A phenylalanine on a helix of phosphoglycerate mutase from Actinomycetes marks the site examined here, with an arginine-rich loop and a polar pocket nearby. The binder is a helical miniprotein of 70 residues. Every structure and outcome below is computed, and none has been measured.

Target sequence: MSTRLVLLRHGQTPLSVDRRYSGRDDVALTDVGHEQAALAAARLASWPISAIITSPLQRTRQTAEPLAAATGLPVTVDEGLIETDFGQWEGLTFAEAAERDPELHRSWIGDIEVAPPGGESFADAARRVAAARAAIVAAHPDETVVVVSHVTPIKSVLREAMKVGPELLYGLHLDLASVSLVEYFADGGSVGRLVNDTSHLRSYPLA

Starting binder: MTLEEVLSIPRVQELIKEYKDASYIELFYYILDYLKNGIDDDDYSDEERENFRKAYNLLSEYGWDDIVGD

Computed backbone of the complex, before any changes:
């Protein structure tokens, strides 16, 4: 008996293009992001999916919409799946945040327990996401669930499942609209089945 | 434009030396920020700004941009 979580990172937004701290701003997908969502749905619609769960932000809900339409499943929202709150760094570039808070920003880079001003640390976000993940798994025994979320929450789920330290946050890259898969067993074991798979995106014409 | 050409830009070399004790992620973002600012800097010629854009796009393909979330 196992629960399978299909972890789908949302599609492209304007802030993805600008490389700015983007946690809690409720930005919409670009046209490219919508195309990525449709390609993900085309891939996943034939999978034995029982539920579709998103974060509260529109970019994850919009990413889920084509899959919800293809499967007929409702989309539910889990508040615990929201991206990291970057606080006063929201909307800044990396360099702008470093210039504003040079000592804190340097400490933040080296320590997942350090929070941006008015935000949450990566460790706080990981604890929040772990609780949401545990509740989802408990509610869906022997089911496959699509979880549409953000880069840091998905890395946090992968890190927990693979029993890897916080270094994974810096050593793993997840593409927009990528698919990862974790299987959770009744004995408490877990295994990563797929990490950062973008094979559905390769059929997208680049002209 | 090649990665070697981007790394050979004098200011990029200065950034590498200046931030020799920084994490690879910090250095990556500092170089990207420098290149991006050059794209819009009217003190540069059209050719120079185009070279900044090529360098920025090339380096962006190396993909360590996700610690800023989204």
């Amino acid at each position: 008996m196992s629960t399978r979580l299909v972890l789908l990172r949302h599609g492209q937004t304007p802030l993805s293009v600008d490389r700015r701290y983007s946690g809690r701003d409720d930005v919409a997908l670009t046209d490219v992001g919508h195309e990525q969502a449709a390609l993900a749905a085309a891939r996943l619609a034939s999978w034995p999916i029982s539920a579709i769960i998103t974060s509260p932000l529109q970019r994850t809900r919009q990413t889920a919409e084509p899959l919800a339409a293809a499967t007929g499943l409702p989309v539910t929202v889990d508040e615990g799946l929201i991206e990291t709150d970057f606080g006063q760094w929201e909307g800044l570039t990396f360099a702008e945040a470093a210039e504003r808070d040079p000592e804190l920003h340097r400490s933040w880079i080296g320590d997942i327990e350090v929070a941006p001003p008015g935000g949450e640390s990566f460790a706080d976000a990981a604890r929040r996401v772990a609780a949401a993940r545990a509740a989802i798994v408990a509610a869906h025994p022997d089911e496959t669930v699509v979880v549409v979320s953000h880069v840091t929450p998905i890395k946090s789920v992968l890190r927990e499942a693979m029993k890897v330290g916080p270094e994974l946050l810096y050593g793993l890259h997840l593409d927009l609209a990528s698919v990862s898969l974790v299987e959770y067993f009744a004995d408490g074991g877990s295994v990563g089945r797929l990490v950062n798979d973008t094979s559905h995106l390769r059929s997208y014409p680049l002209a | 434009m090649t990665l070697e050409e981007v790394l050979s830009i004098p200011r990029v070399q200065e950034l590498i030396k200046e931030y020799k004790d920084a994490s690879y992620i910090e250095l990556f973002y500092y170089i990207l920020d420098y290149l991006k600012n050059g794209i819009d800097d009217d003190d540069y010629s059209d050719e120079e700004r185009e070279n900044f854009r090529k360098a920025y796009n090339l380096l962006s393909e190396y993909g360590w941009d996700d610690i800023v979330g989204d």

At the start, the binder's third helix lays E26, Y29 and Y30 against that phenylalanine, target F94. Its fourth helix meets target R19 and K155 through D65 and D66, and its last residue, D70, reaches into the pocket around target R9, H10 and R59. All swaps are in the binder, and each design is built on and compared with the reference, the best design so far.

## Design 1: both helices and the tail

Y29W, S60Q, G69M and D70A together rank worse. Alanine cannot make the salt bridge that D70 forms with target R59, and methionine may crowd the pocket. The model settles on no reliable pose, so these explanations are guesses.

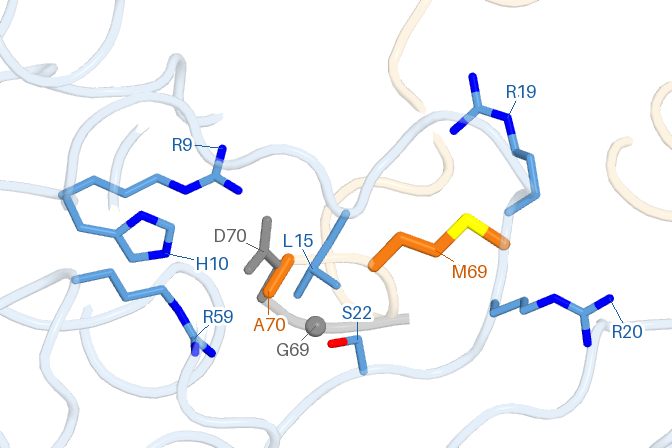
D70A and G69M near target R9, H10 and R59, with old side chains gray, new ones orange and target residues blue. These views use one predicted model apiece and draw its polar contacts as dashes; the text counts only contacts that most of the models share.

## Design 2: positions 33, 68 and 69

With D33Q, V68Y and G69R, the modelled interaction gets weaker. Binder V68 had rested on target R20 and Y21, and arginine at 69 could be repelled by target R9. Again the placement is too uncertain to tell.

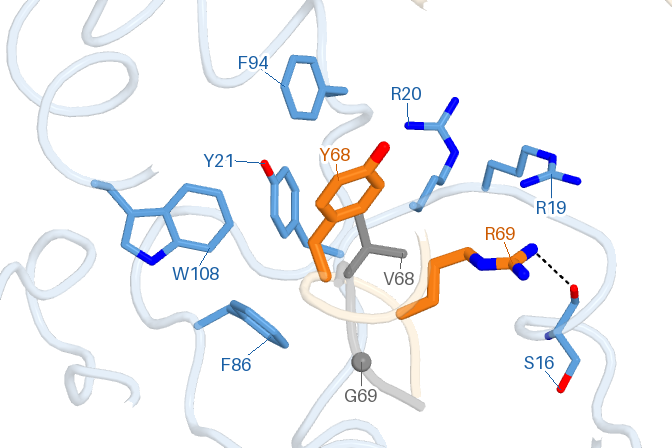
V68Y and G69R beside target R19, R20, Y21 and F94.

## Design 3: positions 29, 36, 68 and 70

Y29H, K36F, V68I and D70S leave the ranking about level. Removing binder K36 takes a positive charge away from target R20, while serine gives up the charge of D70. These effects might offset each other, but no trustworthy pose emerges.

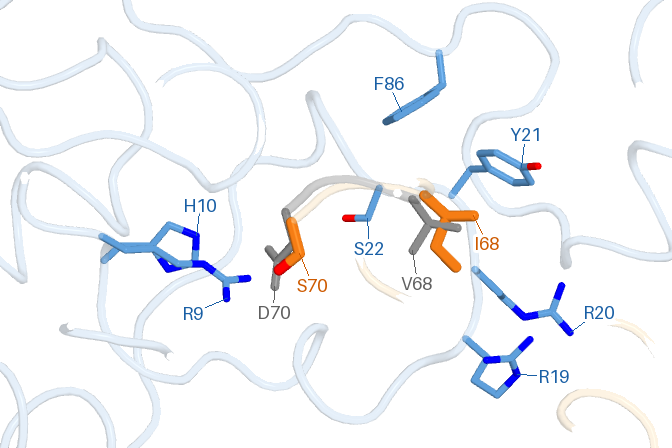
D70S and V68I near target R9, H10, R20 and Y21.

## Design 4: position 32 and the tail

L32S, V68A, G69L and D70N make binding less likely, by the model. Binder L32 had only grazed target R19. Alanine offers target Y21 less surface than valine, and asparagine neutralizes the side chain at 70, though the new contacts are unresolved.

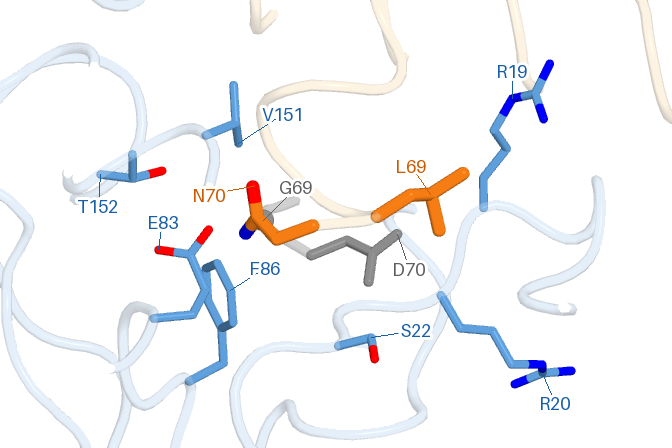
D70N and G69L among target S22, E83, F86 and V151.

## Design 5: the C-terminal stretch

The design with D66F, I67M, V68I and D70Y ranks worse. It replaces the acids that paired with target K155 and R59 with bulky rings, and alters I67, which lay against target F94, W108 and Y170. Without a dependable pose, the cause stays open.

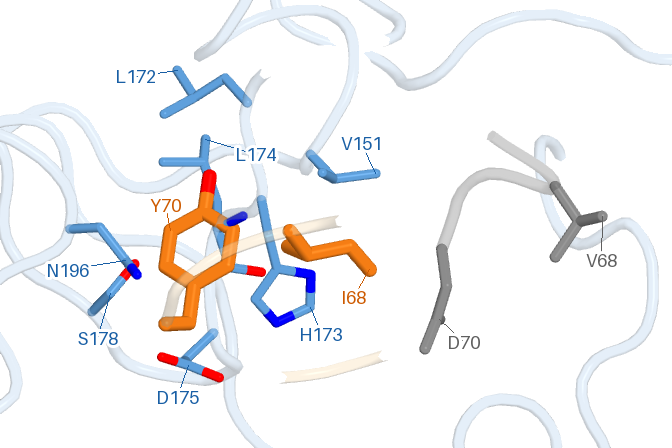
D70Y and V68I laid onto the earlier pose, near target V151, H173 and L174.

## Design 6: four hydrophobic swaps

S23I, I25F, V68L and G69F are predicted to bind worse. All add hydrophobic bulk, including where binder I25 touched target Y170. Extra bulk needs room, and this design finds no convincing placement.

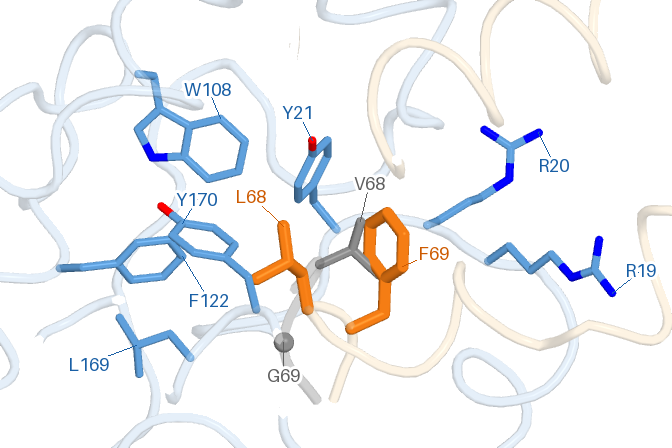
V68L and G69F near target R20, Y21 and W108.

## Design 7: the third helix and the tail

E26D, Y29W, V68G and D70P rank about the same as the reference. The binder adopts a different pose: D26 pairs with target R106, and W29 spreads across target F94, A98, H105, R106 and I109. Binder P70 trades the polar pocket for target Y21, and the G68 backbone bonds to target K155 and Y170. Gains and losses apparently balance.

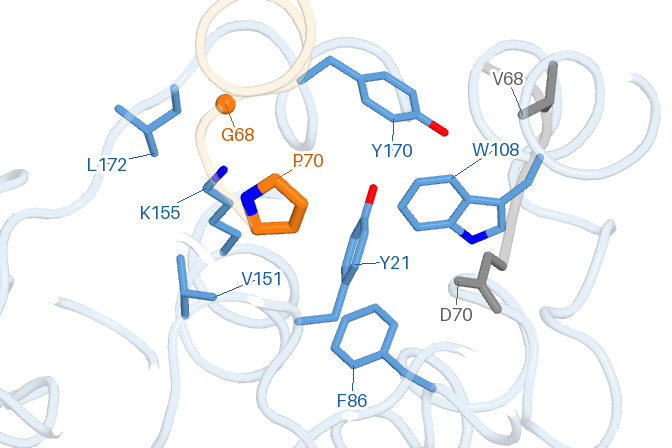
D70P and V68G near target Y21, K155 and Y170, with the old binder laid onto the new pose.

## Design 8: positions 29, 64 and 66

With Y29K, W64Y and D66N, the modelled interaction gets much stronger, and this becomes the reference. The pose shifts. Binder K29 leaves target F94 to lie along R106 and I109 and hydrogen-bond to their backbone. Lysine suits this spot, plausibly because its long stem packs while its amine reaches the carbonyls. Binder D33 now pairs with R106, perhaps easing the repulsion between lysine and arginine, and binder F28 takes up F94.

Where binder W64 had no stable contact, Y64 packs against target R19 and R20 and bonds to the R20 backbone. N66 gives up the salt bridge to target K155. Since the swaps arrive together, none can claim the gain alone.

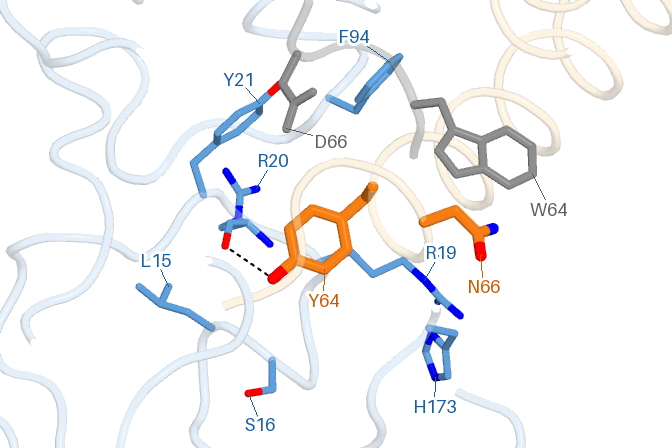
D66N and W64Y near target R19, R20 and H173, with the old binder laid onto the new pose.

## Design 9: positions 29, 52 and 63

K29Y, F52L and G63A rank far worse. Tyrosine still covers target R106 and I109, but exchanges the lysine's backbone bonds for a bond to target H105, a likely cost. Binder A63 gains contact with target F94 as binder F28 and V68 lose it. Position 52 stays off the interface.

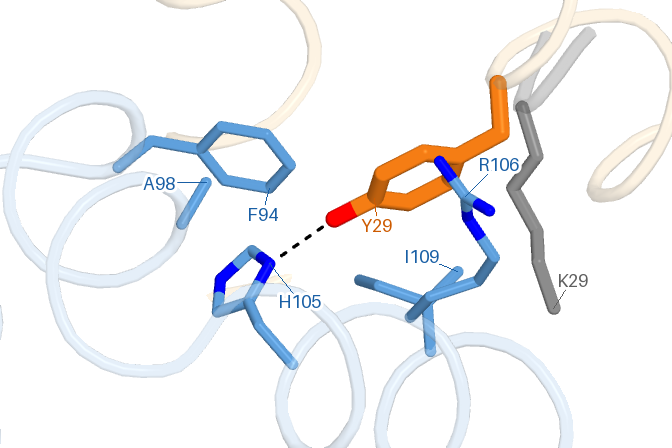
K29Y beside target H105, R106 and I109.

## Design 10: positions 15, 25 and 62

L15I, I25V and Y62W are predicted to bind better and are carried forward. The smaller V25 keeps its contacts with target I109 and Y170, and neither I15 nor W62 steadily touches the target. Binder L32 and Y64 gain contact with target F94, while D70 loses some pocket bonds. A subtle repacking may be responsible, since the swapped residues' own contacts explain little.

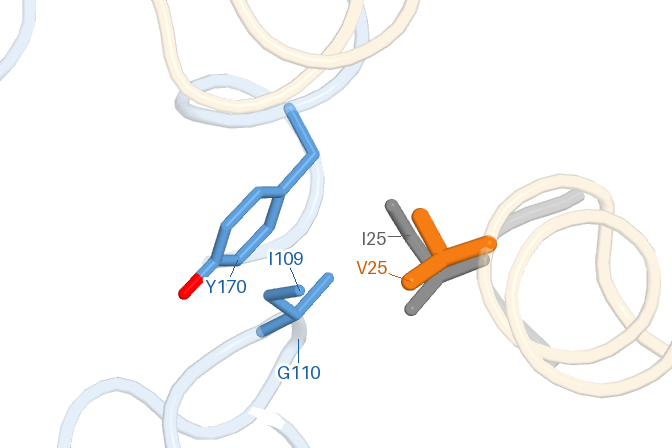
I25V beside target I109, G110 and Y170.

## Design 11: position 29 and the fourth helix

K29Y, E61Q, Y64Q and V68K make binding far less likely, by the model. No reliable pose remains. Besides removing K29, the swaps take away the ring spanning target R19, R20, Y21 and F94, and put a charge where V68 nestled among target Y21, F94, W108 and I109. That hydrophobic cluster probably accepts lysine poorly.

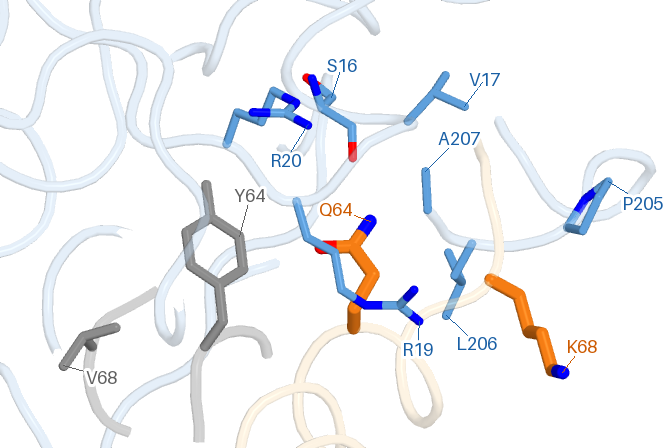
V68K and Y64Q laid onto the earlier pose, near target S16, R19 and R20.

## Design 12: positions 9, 56, 61 and 70

I9M, Y56W, E61D and D70P rank better, giving a new reference. Where tyrosine only brushed target A95 and A98, the broader W56 packs on both and on E99; small alanines leave room for a large ring. Binder P70 abandons target R9, rests on H173 and bonds through its backbone to K155 and L174. D61 stays on target R19, and M9 makes no steady contact. Either W56 or P70 could contribute, though proline brought no net gain among the swaps of design 7.

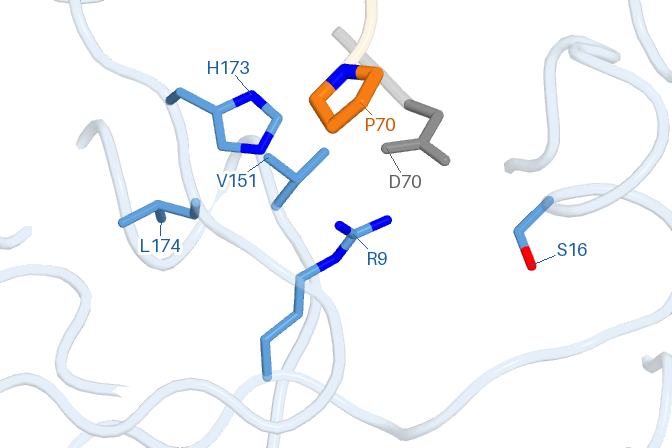
D70P among target R9, V151, H173 and L174.

## Design 13: three earlier side chains

Under K29Y, W56Y and P70D, the modelled interaction gets much weaker. Binder Y29 touches a broad patch, including target F94 and H105, but lacks the lysine's backbone bonds, and the D33 salt bridge to target R106 disappears. Y56 retreats to target A95, and D70 only skims the target. A new salt bridge from binder K36 to target E99 evidently fails to compensate.

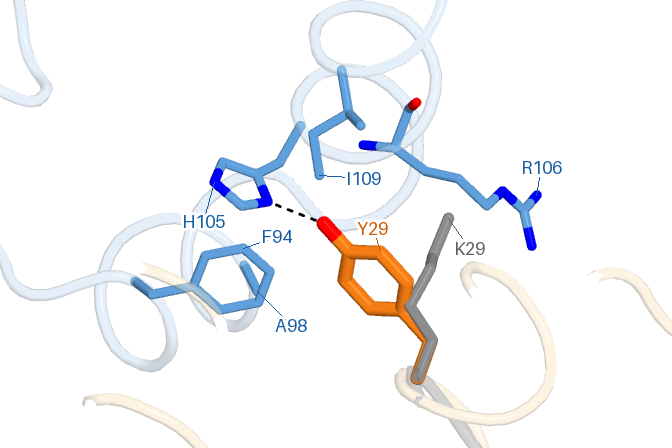
K29Y near target F94, H105 and R106, with the old binder laid onto the new pose.

## Design 14: positions 29, 32 and 60

K29V, L32Y and S60T are predicted to bind far worse. Valine still packs on target R106 and I109 but has no side-chain donor for their backbone, suggesting that packing alone is insufficient. Binder Y32 adds target A98 to its F94 contact, while T60 loses target A95.

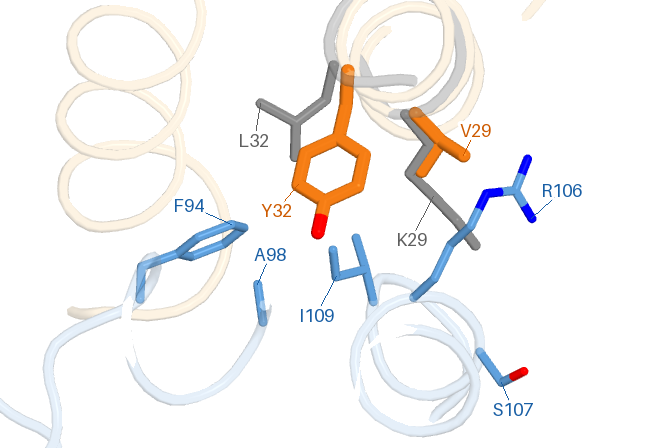
K29V and L32Y beside target F94, A98, R106 and I109.

## Design 15: positions 28, 29 and 70

F28L, K29R and P70D rank far worse. Arginine keeps the charge but bonds to the backbone of target P102 instead, so geometry seems to matter beyond charge. The pose shifts, and binder W56 loses target A98 and E99, although L28 stays on F94. D70 regains bonds to target R9, H10 and T13 without rescuing the design.

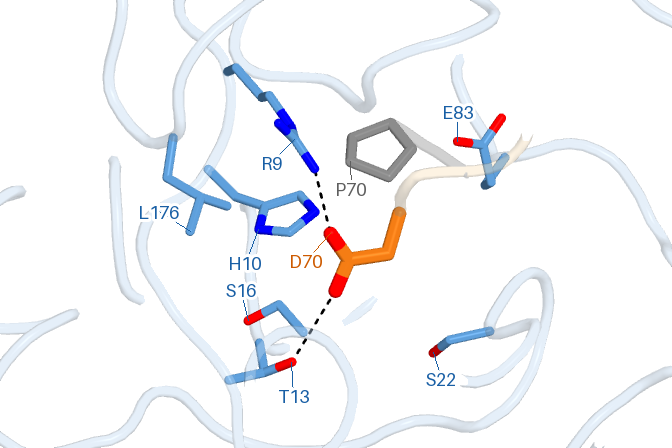
P70D among target R9, H10 and T13, with the old binder laid onto the new pose.

## Design 16: positions 29, 32 and 65

With K29Q, L32Y and D65L, binding is much less likely, by the model. Glutamine can donate hydrogen bonds, yet here it only rests on target R106, perhaps because it is shorter than lysine. Y32 again covers target F94 and A98. L65 loses the salt bridge to target R19, which binder D61 picks up.

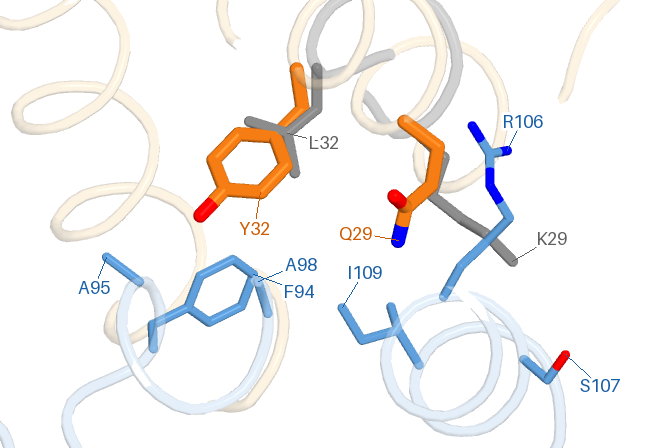
K29Q and L32Y near target F94, A98 and R106.

## Design 17: positions 24, 28 and 61

Y24S, F28Y and D61N leave the modelled interaction much weaker, even with K29 intact. Serine appears too short to keep the bond from binder Y24 to the backbone of target Y170. Y28 and N61 still touch target F94 and R19 respectively, but the first adds a hydroxyl near a hydrophobic patch and the second removes a negative charge beside an arginine.

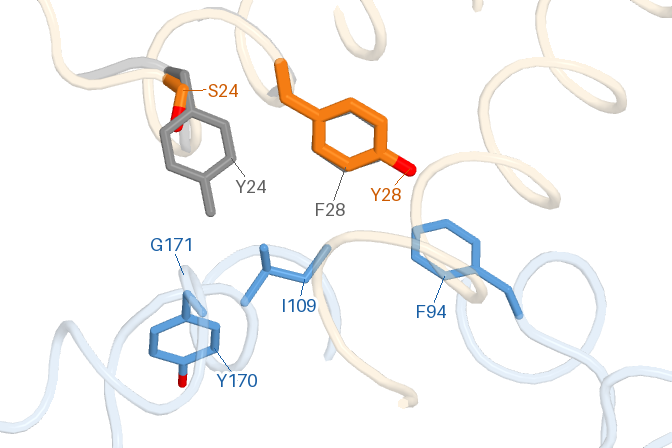
F28Y and Y24S near target F94, I109 and Y170.

## Design 18: positions 25, 65 and 70

V25L, D65E and P70D rank far worse. Binder L25 moves from target I109 to Y170, and E65 preserves the salt bridge to target R19. D70 pairs with target R9 but gives up the contacts with K155, H173 and L174. Binder Y64 also loses target Y21, and V68 loses I109, suggesting looser central packing.

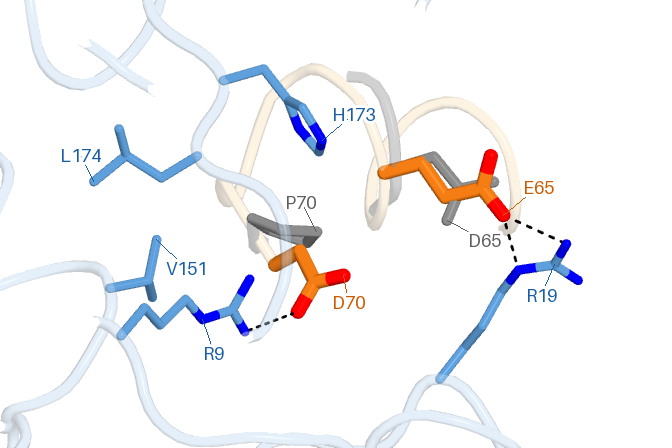
P70D and D65E near target R9, R19, H173 and L174.

## What the predictions favor

Design 12 is the best overall, combining the swaps of designs 8, 10 and 12. It ranks far better than the start, and its predicted interface is confident.

Final binder: MTLEEVLSMPRVQEIIKEYKDASYVELFKYILDYLKNGIDDDDYSDEERENFRKAWNLLSDWGYDNIVGP

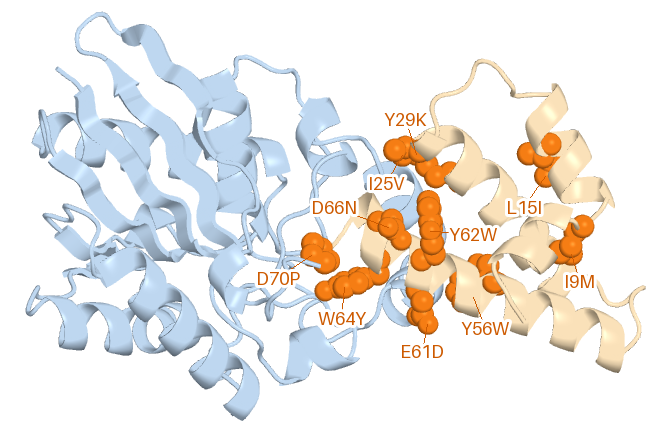
The final complex, with the target pale blue, the binder pale orange and side chains that differ from the start as orange spheres.

The predictions favor hydrophobic cover around target F94, supplied by binder F28, L32, Y64 and V68, with V25 on target I109. At binder 29 they favor lysine reaching the backbone of target R106 and I109, with D33 pairing with R106. Every design that replaces this lysine ranks far worse, though always alongside other swaps.

Around that center, they favor tyrosines at binder 24 and 64 that reach the target backbone, a broad ring at 56 over target A95 and A98, acids at 61 and 65 beside target R19, and proline at 70 against target H173. They argue against a charge at 68, a short side chain at 24 and bulk at 69, and against restoring aspartate at 70 for the polar pocket. Because no swap is tested alone, each preference remains an inference from combinations.